# Reading a nanobody interface with PatD, one substitution at a time

Our target was the heterocyst frequency control protein PatD, from Cyanobacteriota.

Target sequence: MLPPIHLQRYQKLLTLLEQLQQSATAPNFEGTDLKKDFQKVQQFFQNQVMTLTSEELDPEVAARWQSLQTEIHRSLRLLQTDVMFLQASRQATTSQQRQARLCDRVEQLIGYVKALLEQT

Starting nanobody, numbered sequentially along the chain: QLQLVESGGGLVQAGGSLRLSCTASGRTFPMGWFRQGPGKEREFVARISWLGSNTYYADSVKGRFTISRDNAKNTLYLQMNSLKSEDTAVYYCAAPDNPSALDFDELDSWGKGTRVTVSS

A model of the two together, with the target as the first chain:
Amino acid sequence: MLPPIHLQRYQKLLTLLEQLQQSATAPNFEGTDLKKDFQKVQQFFQNQVMTLTSEELDPEVAARWQSLQTEIHRSLRLLQTDVMFLQASRQATTSQQRQARLCDRVEQLIGYVKALLEQT
Amino acid sequence: QLQLVESGGGLVQAGGSLRLSCTASGRTFPMGWFRQGPGKEREFVARISWLGSNTYYADSVKGRFTISRDNAKNTLYLQMNSLKSEDTAVYYCAAPDNPSALDFDELDSWGKGTRVTVSS
């Protein structure tokens, strides 16, 4: 079971990811809200989630947490690249493909965070 | 080794409906359906993201087929409505082994397939 501070921060991260998901699927997709919402996720993760530690966790909880945290961190770095490529896209077909990839990655991040919150 | 088992294929009259199922032996992430008609190359039919928020369809099946999943049962579904003779094929379930894979060109696990025959 994760400590209350870990649960609090992952719950906030989930809220920010859900806001990002809404921006990524919105009809006015052109990137103003998307970039803003991604920056909120990125800043919160860096300042509040990356500072979490495995101290005082049972070994099995610590191992599971570190595995999922590693996947979340990696997925956020890939998402940063997805956001950059989408904003650089000029052709409709390329933009649609990059939006689909970005949406799938945001959902993947939501899945990892939910796994942390639900399996304690 | 992830194992995928399809079921639900059969003989159906044109205009009819079938529901295919694919049960996975373990946790999966993105999943999809492919098909191979007589004398044809295997082709993409539909895919679904891990949590089901995003679905994608081949143009030939849009509006007629619906992909869905039940992660509690490790099961993928394909509801096929308004079937045409052109839909006659062996239908395969597929999934990537890599949890971060979003590209269905690198699918590692395939089922053995279930045959669908649409008669006039």

Everything said here about structures and binding comes from computed predictions rather than measurements.

## 1. W50I

Let's begin with the nanobody's Trp50, which lay against the target's Gln108, Gly111 and Tyr112 and hydrogen-bonded through its backbone to Glu107. With isoleucine there, computed binding went down sharply.

The mutant could not be placed reliably on PatD, probably because a small branched side chain cannot cover the helix as an indole ring does. The starting design remained the parent, the design to beat.

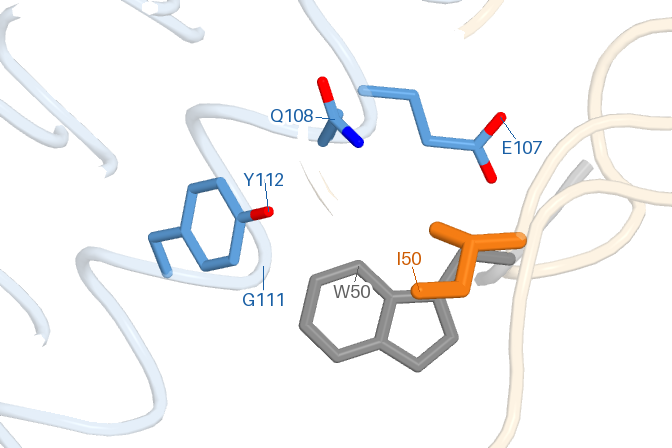
W50I beside target Glu107, Gln108, Gly111 and Tyr112, with the old side chain gray, the new one orange and target residues blue. Throughout, dashed lines are the polar contacts of just the one model drawn; the discussion ignores those that don't recur across predictions.

## 2. L102E

The binder's Leu102 rested against PatD's Arg101, Asp104 and Arg105. Glutamate in its place was predicted to be deleterious.

No convincing complex emerged. Two arginines might seem to invite an acid, but leucine was probably using their hydrocarbon stems, and the target's Asp104 may have repelled the new charge.

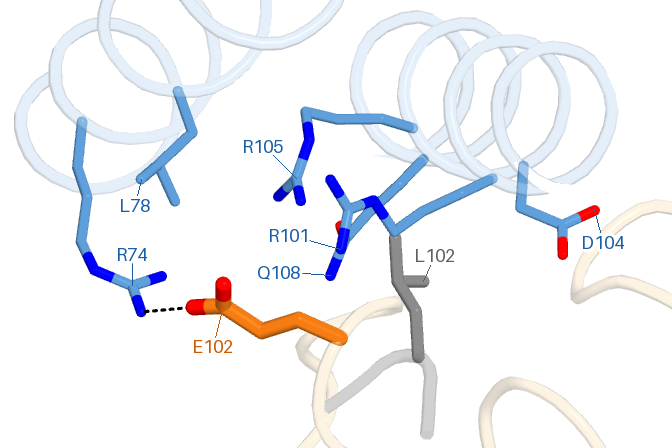
L102E among target residues including Arg101, Asp104 and Arg105.

## 3. L102W

What about tryptophan in place of that leucine, against the same three target residues? This substitution was predicted to be neutral, and the parent was kept.

The ring packed against the target's Ala100, Arg101 and Asp104, while the binder's Tyr56 lost its packing with Asp104. Apparently another hydrophobic side chain could serve, with gains and losses roughly cancelling.

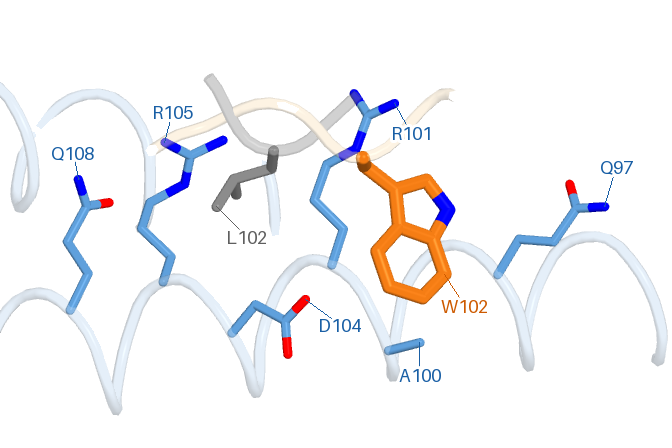
L102W with nearby target residues, including Ala100, Arg101 and Asp104.

## 4. Y56N

The binder's Tyr56 lay over the target's Ala100 and Asp104, hydrogen-bonding to the backbone of the first and also to the second. The asparagine mutant was expected to be a weaker binder.

Its position on PatD was uncertain. Asparagine can form hydrogen bonds, but it likely lacked the reach and packing surface of tyrosine.

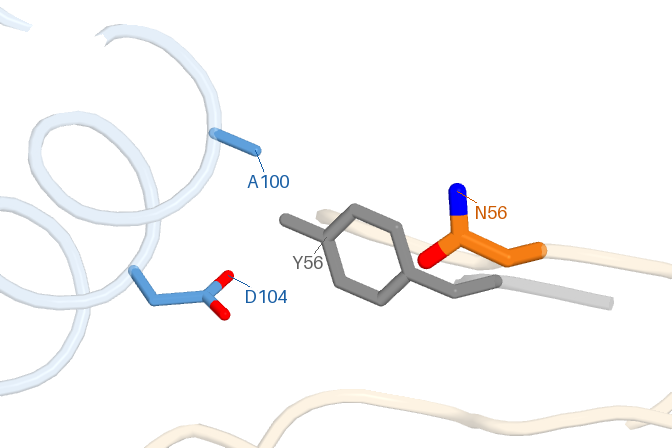
Y56N next to target Ala100 and Asp104.

## 5. L107F

The nanobody's Leu107 had no persistent contact with PatD. When it became phenylalanine, computed binding went up, and this mutant became the parent.

Phe107 had no persistent contact either, so the contacts do not explain the gain. The ring might have steadied the nanobody's third binding loop, but that is a guess.

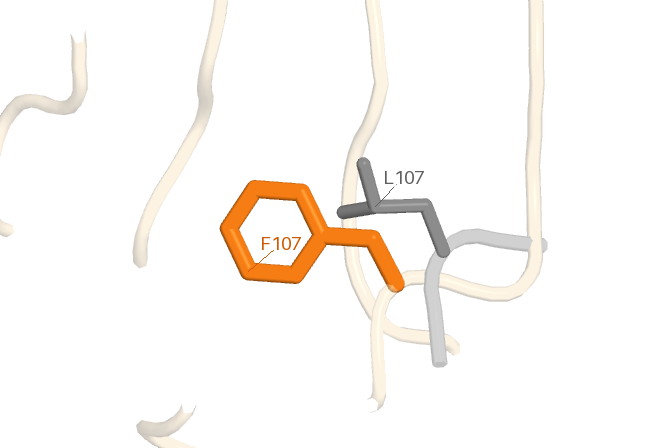
L107F, with no target residue close enough to draw.

## 6. G52Y

Now consider the binder's Gly52, whose backbone hydrogen-bonded to the target's Glu107. Substituting tyrosine was predicted to be strongly deleterious.

The model found no trustworthy binding arrangement. Glycine permits tight turns, and a bulky replacement may have distorted the loop around Glu107.

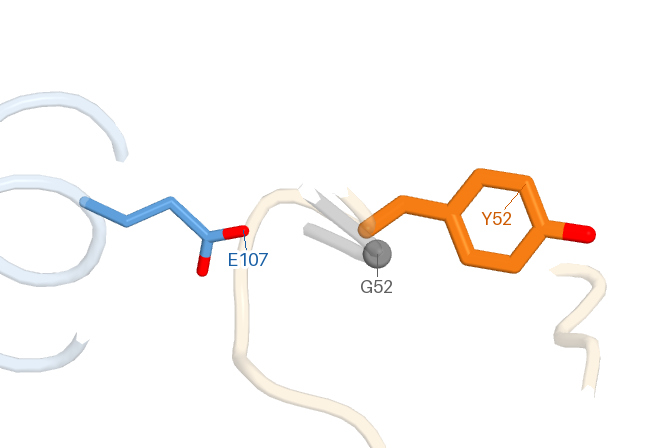
G52Y near target Glu107, with the mutant laid onto the parent's pose.

## 7. L51A

Next door, the binder's Leu51 both packed against the target's Glu107 and gave it a backbone hydrogen bond. Trimming it to alanine sent computed binding far down.

The mutant had no well-defined pose. Since alanine keeps the same backbone groups, the loss probably reflected the missing side-chain packing.

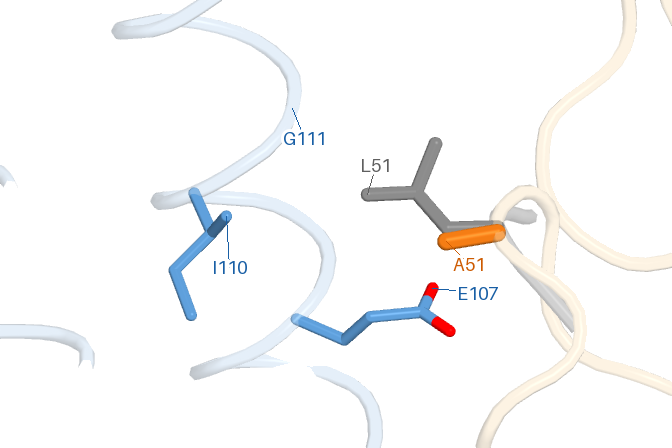
L51A overlaid on the parent's pose, beside target Glu107, Ile110 and Gly111.

## 8. L102D

Here aspartate replaced the binder's Leu102, which leaned on the target's Arg101, Asp104 and Arg105. The result was expected to be a weaker binder.

Asp102 formed a salt bridge with the target's Arg74 instead. The binder's Pro99 also gained a backbone hydrogen bond to target Tyr112, and its Phe104 packed against target Asp104. Notice that these new contacts apparently did not repay the loss of leucine's packing.

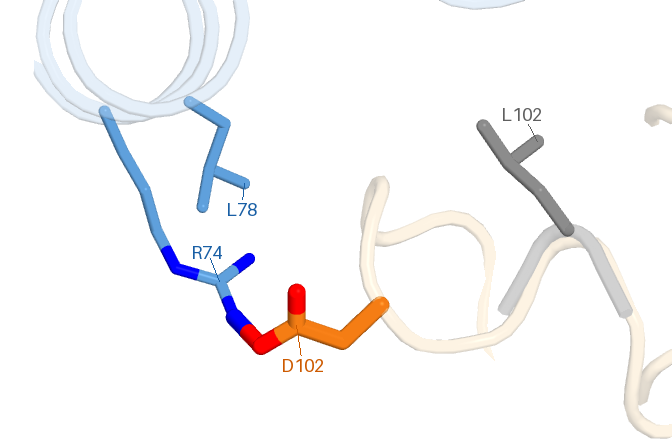
L102D near target Arg74 and Leu78, with the parent laid onto the new pose.

## 9. N54D

The binder's Asn54 hydrogen-bonded to the target's Asp104. With aspartate, a residue of almost identical shape, computed binding went down steeply.

No dependable complex was predicted. The substitution removed a hydrogen-bond donor and presumably set one negative charge against another.

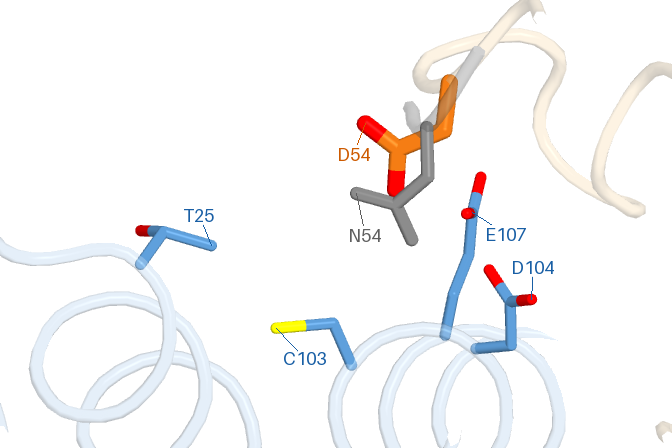
N54D with target Thr25, Cys103, Asp104 and Glu107.

## 10. L51H

This mutant put histidine at the binder's Leu51, which met the target's Glu107 through packing and a backbone hydrogen bond. It was expected to be a much weaker binder.

Its placement was unreliable. Taken with alanine, this suggested that the position needed both bulk and nonpolar character.

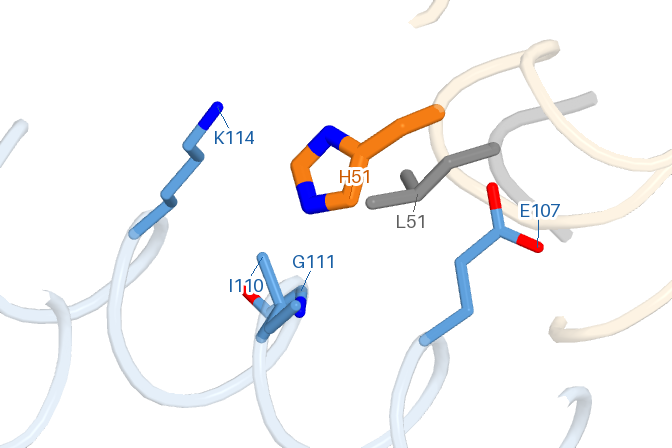
L51H beside target Glu107, Ile110, Gly111 and Lys114.

## 11. R47D

Turn now to the nanobody's Arg47, which formed a salt bridge with the target's Asp104. Aspartate here was predicted to be highly deleterious.

The model could not settle on a pose. Reversing the charge likely turned an attraction into a repulsion.

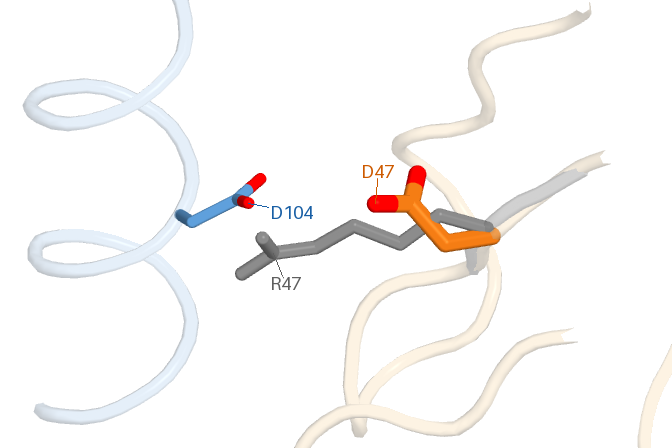
R47D and target Asp104, with the mutant superimposed on the parent's pose.

## 12. R47N

And if the same arginine, partner of the target's Asp104, became an uncharged asparagine? Computed binding again went down a long way.

There was no credible pose here either. Avoiding repulsion was evidently not enough, which suggested that arginine's positive charge and reach mattered in themselves.

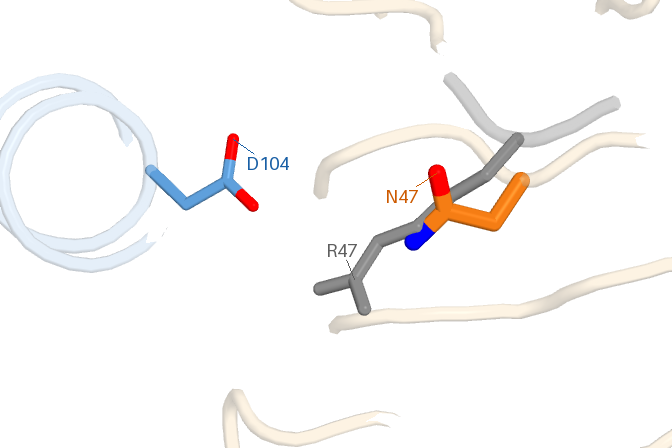
R47N shown with target Asp104.

## 13. Y56L

Leucine took the place of the binder's Tyr56, which had packing and hydrogen bonds with the target's Ala100 and Asp104. The substitution was predicted to be deleterious.

Leu56 made no lasting target contact, although the binder's Asn54 picked up packing against target Cys103. With both asparagine and leucine falling short, this site seemed to favor a long aromatic side chain with a polar tip.

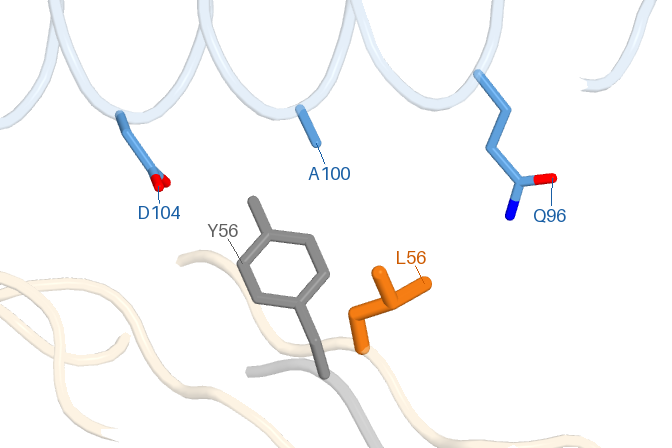
Y56L near target Gln96, Ala100 and Asp104.

## 14. S100D

In the parent, the binder's Ser100 only grazed the target's Arg74, Leu78 and Arg105. Aspartate was predicted to be beneficial, and it joined L107F in a new parent.

Asp100 made a salt bridge with Arg74, packed against Leu78 and formed a backbone hydrogen bond to Arg105. The acid probably suited this basic patch, and little existing packing had to be sacrificed.

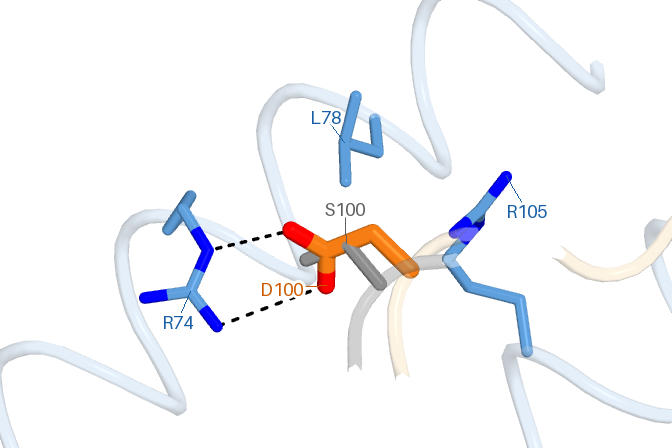
S100D with target Arg74, Leu78 and Arg105.

## 15. L102Q

The binder's Leu102 still sat against the target's Arg101, Asp104 and Arg105. With glutamine there, the mutant was expected to be a far weaker binder.

Gln102 kept only the packing with Arg101. Even an uncharged polar residue fared poorly, supporting the idea that this position depended on hydrophobic surface.

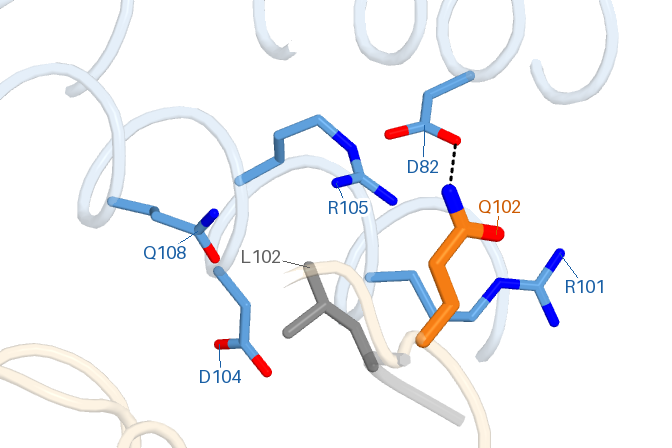
L102Q amid target residues including Arg101, Asp104 and Arg105.

## 16. A101R

The nanobody's Ala101 did not consistently touch PatD. Changing it to arginine left computed binding about the same, and the substitution was not carried forward.

The arginine found no regular partner either. Elsewhere, binder Leu102 gained packing against target Gln108, while binder Asp100 came close to the like-charged target Glu71. Those effects may have offset each other.

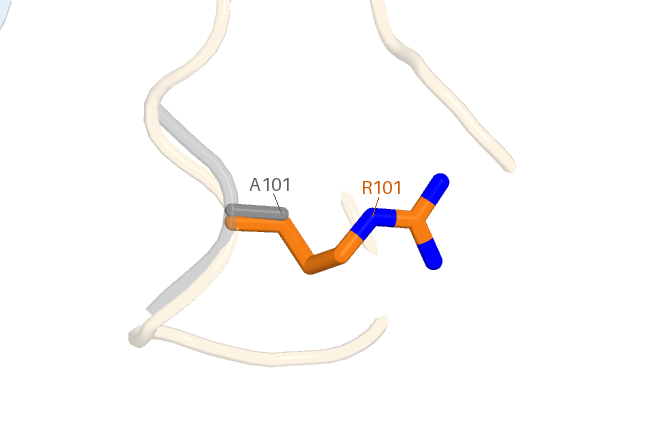
A101R, with no target residue near enough to be shown.

## 17. W50R

Arginine replaced the binder's Trp50, which covered the target's Gln108, Gly111 and Tyr112 and made a backbone hydrogen bond to Glu107. This was predicted to be severely deleterious.

No reliable complex resulted. Arginine is large, but like isoleucine it lacks the broad aromatic face that probably fitted the flat spot at Gly111.

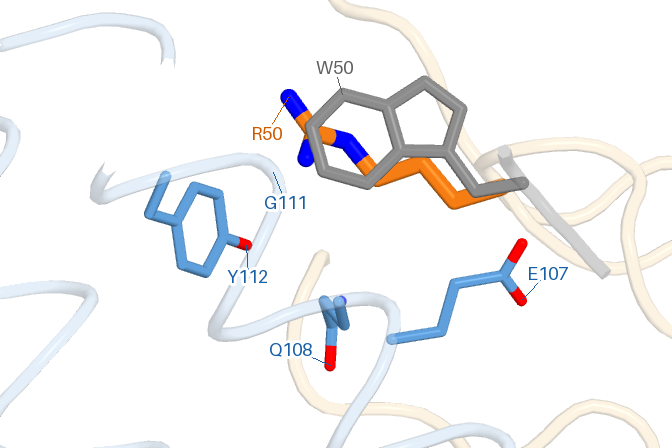
W50R beside target Glu107, Gln108, Gly111 and Tyr112.

## What PatD asked of a binder

The best design was L107F+S100D, expected to be a much stronger binder than the start, with moderate confidence in its predicted interface.

Final sequence: QLQLVESGGGLVQAGGSLRLSCTASGRTFPMGWFRQGPGKEREFVARISWLGSNTYYADSVKGRFTISRDNAKNTLYLQMNSLKSEDTAVYYCAAPDNPDALDFDEFDSWGKGTRVTVSS

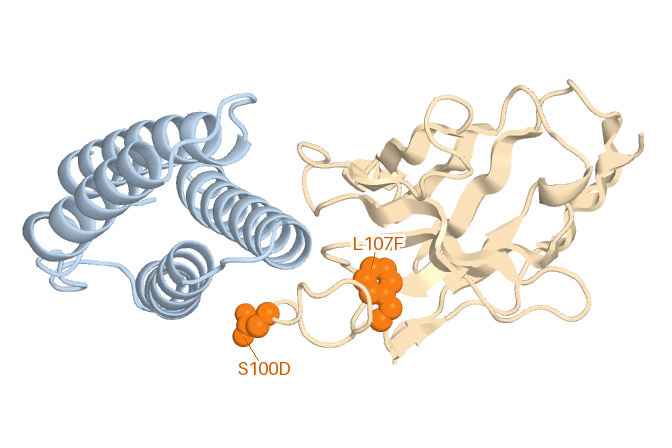
The whole final complex, with PatD pale blue, the nanobody pale orange and the side chains changed by L107F+S100D as orange spheres.

So what should you take home? The predictions favored a binder organized around two target acids. PatD's Asp104 was best met by a long positive side chain at binder position 47, a hydrogen-bond donor at 54 and tyrosine at 56. PatD's Glu107 collected hydrogen bonds from binder Ser49 through Ser53, where the predictions preferred a broad aromatic at 50, leucine at 51 and glycine at 52.

In the binder's third loop, they favored an acid at 100 facing target Arg74, a hydrophobic residue at 102 and, for unclear reasons, phenylalanine at 107. Binder Asp103 also paired with target Arg101, and binder Phe29 packed against target Tyr112, though neither was varied.

The predictions argued against acids at binder positions 47 and 54, polar residues at 102, bulk at 52, a small or polar residue at 51, and removing the rings at 50 and 56.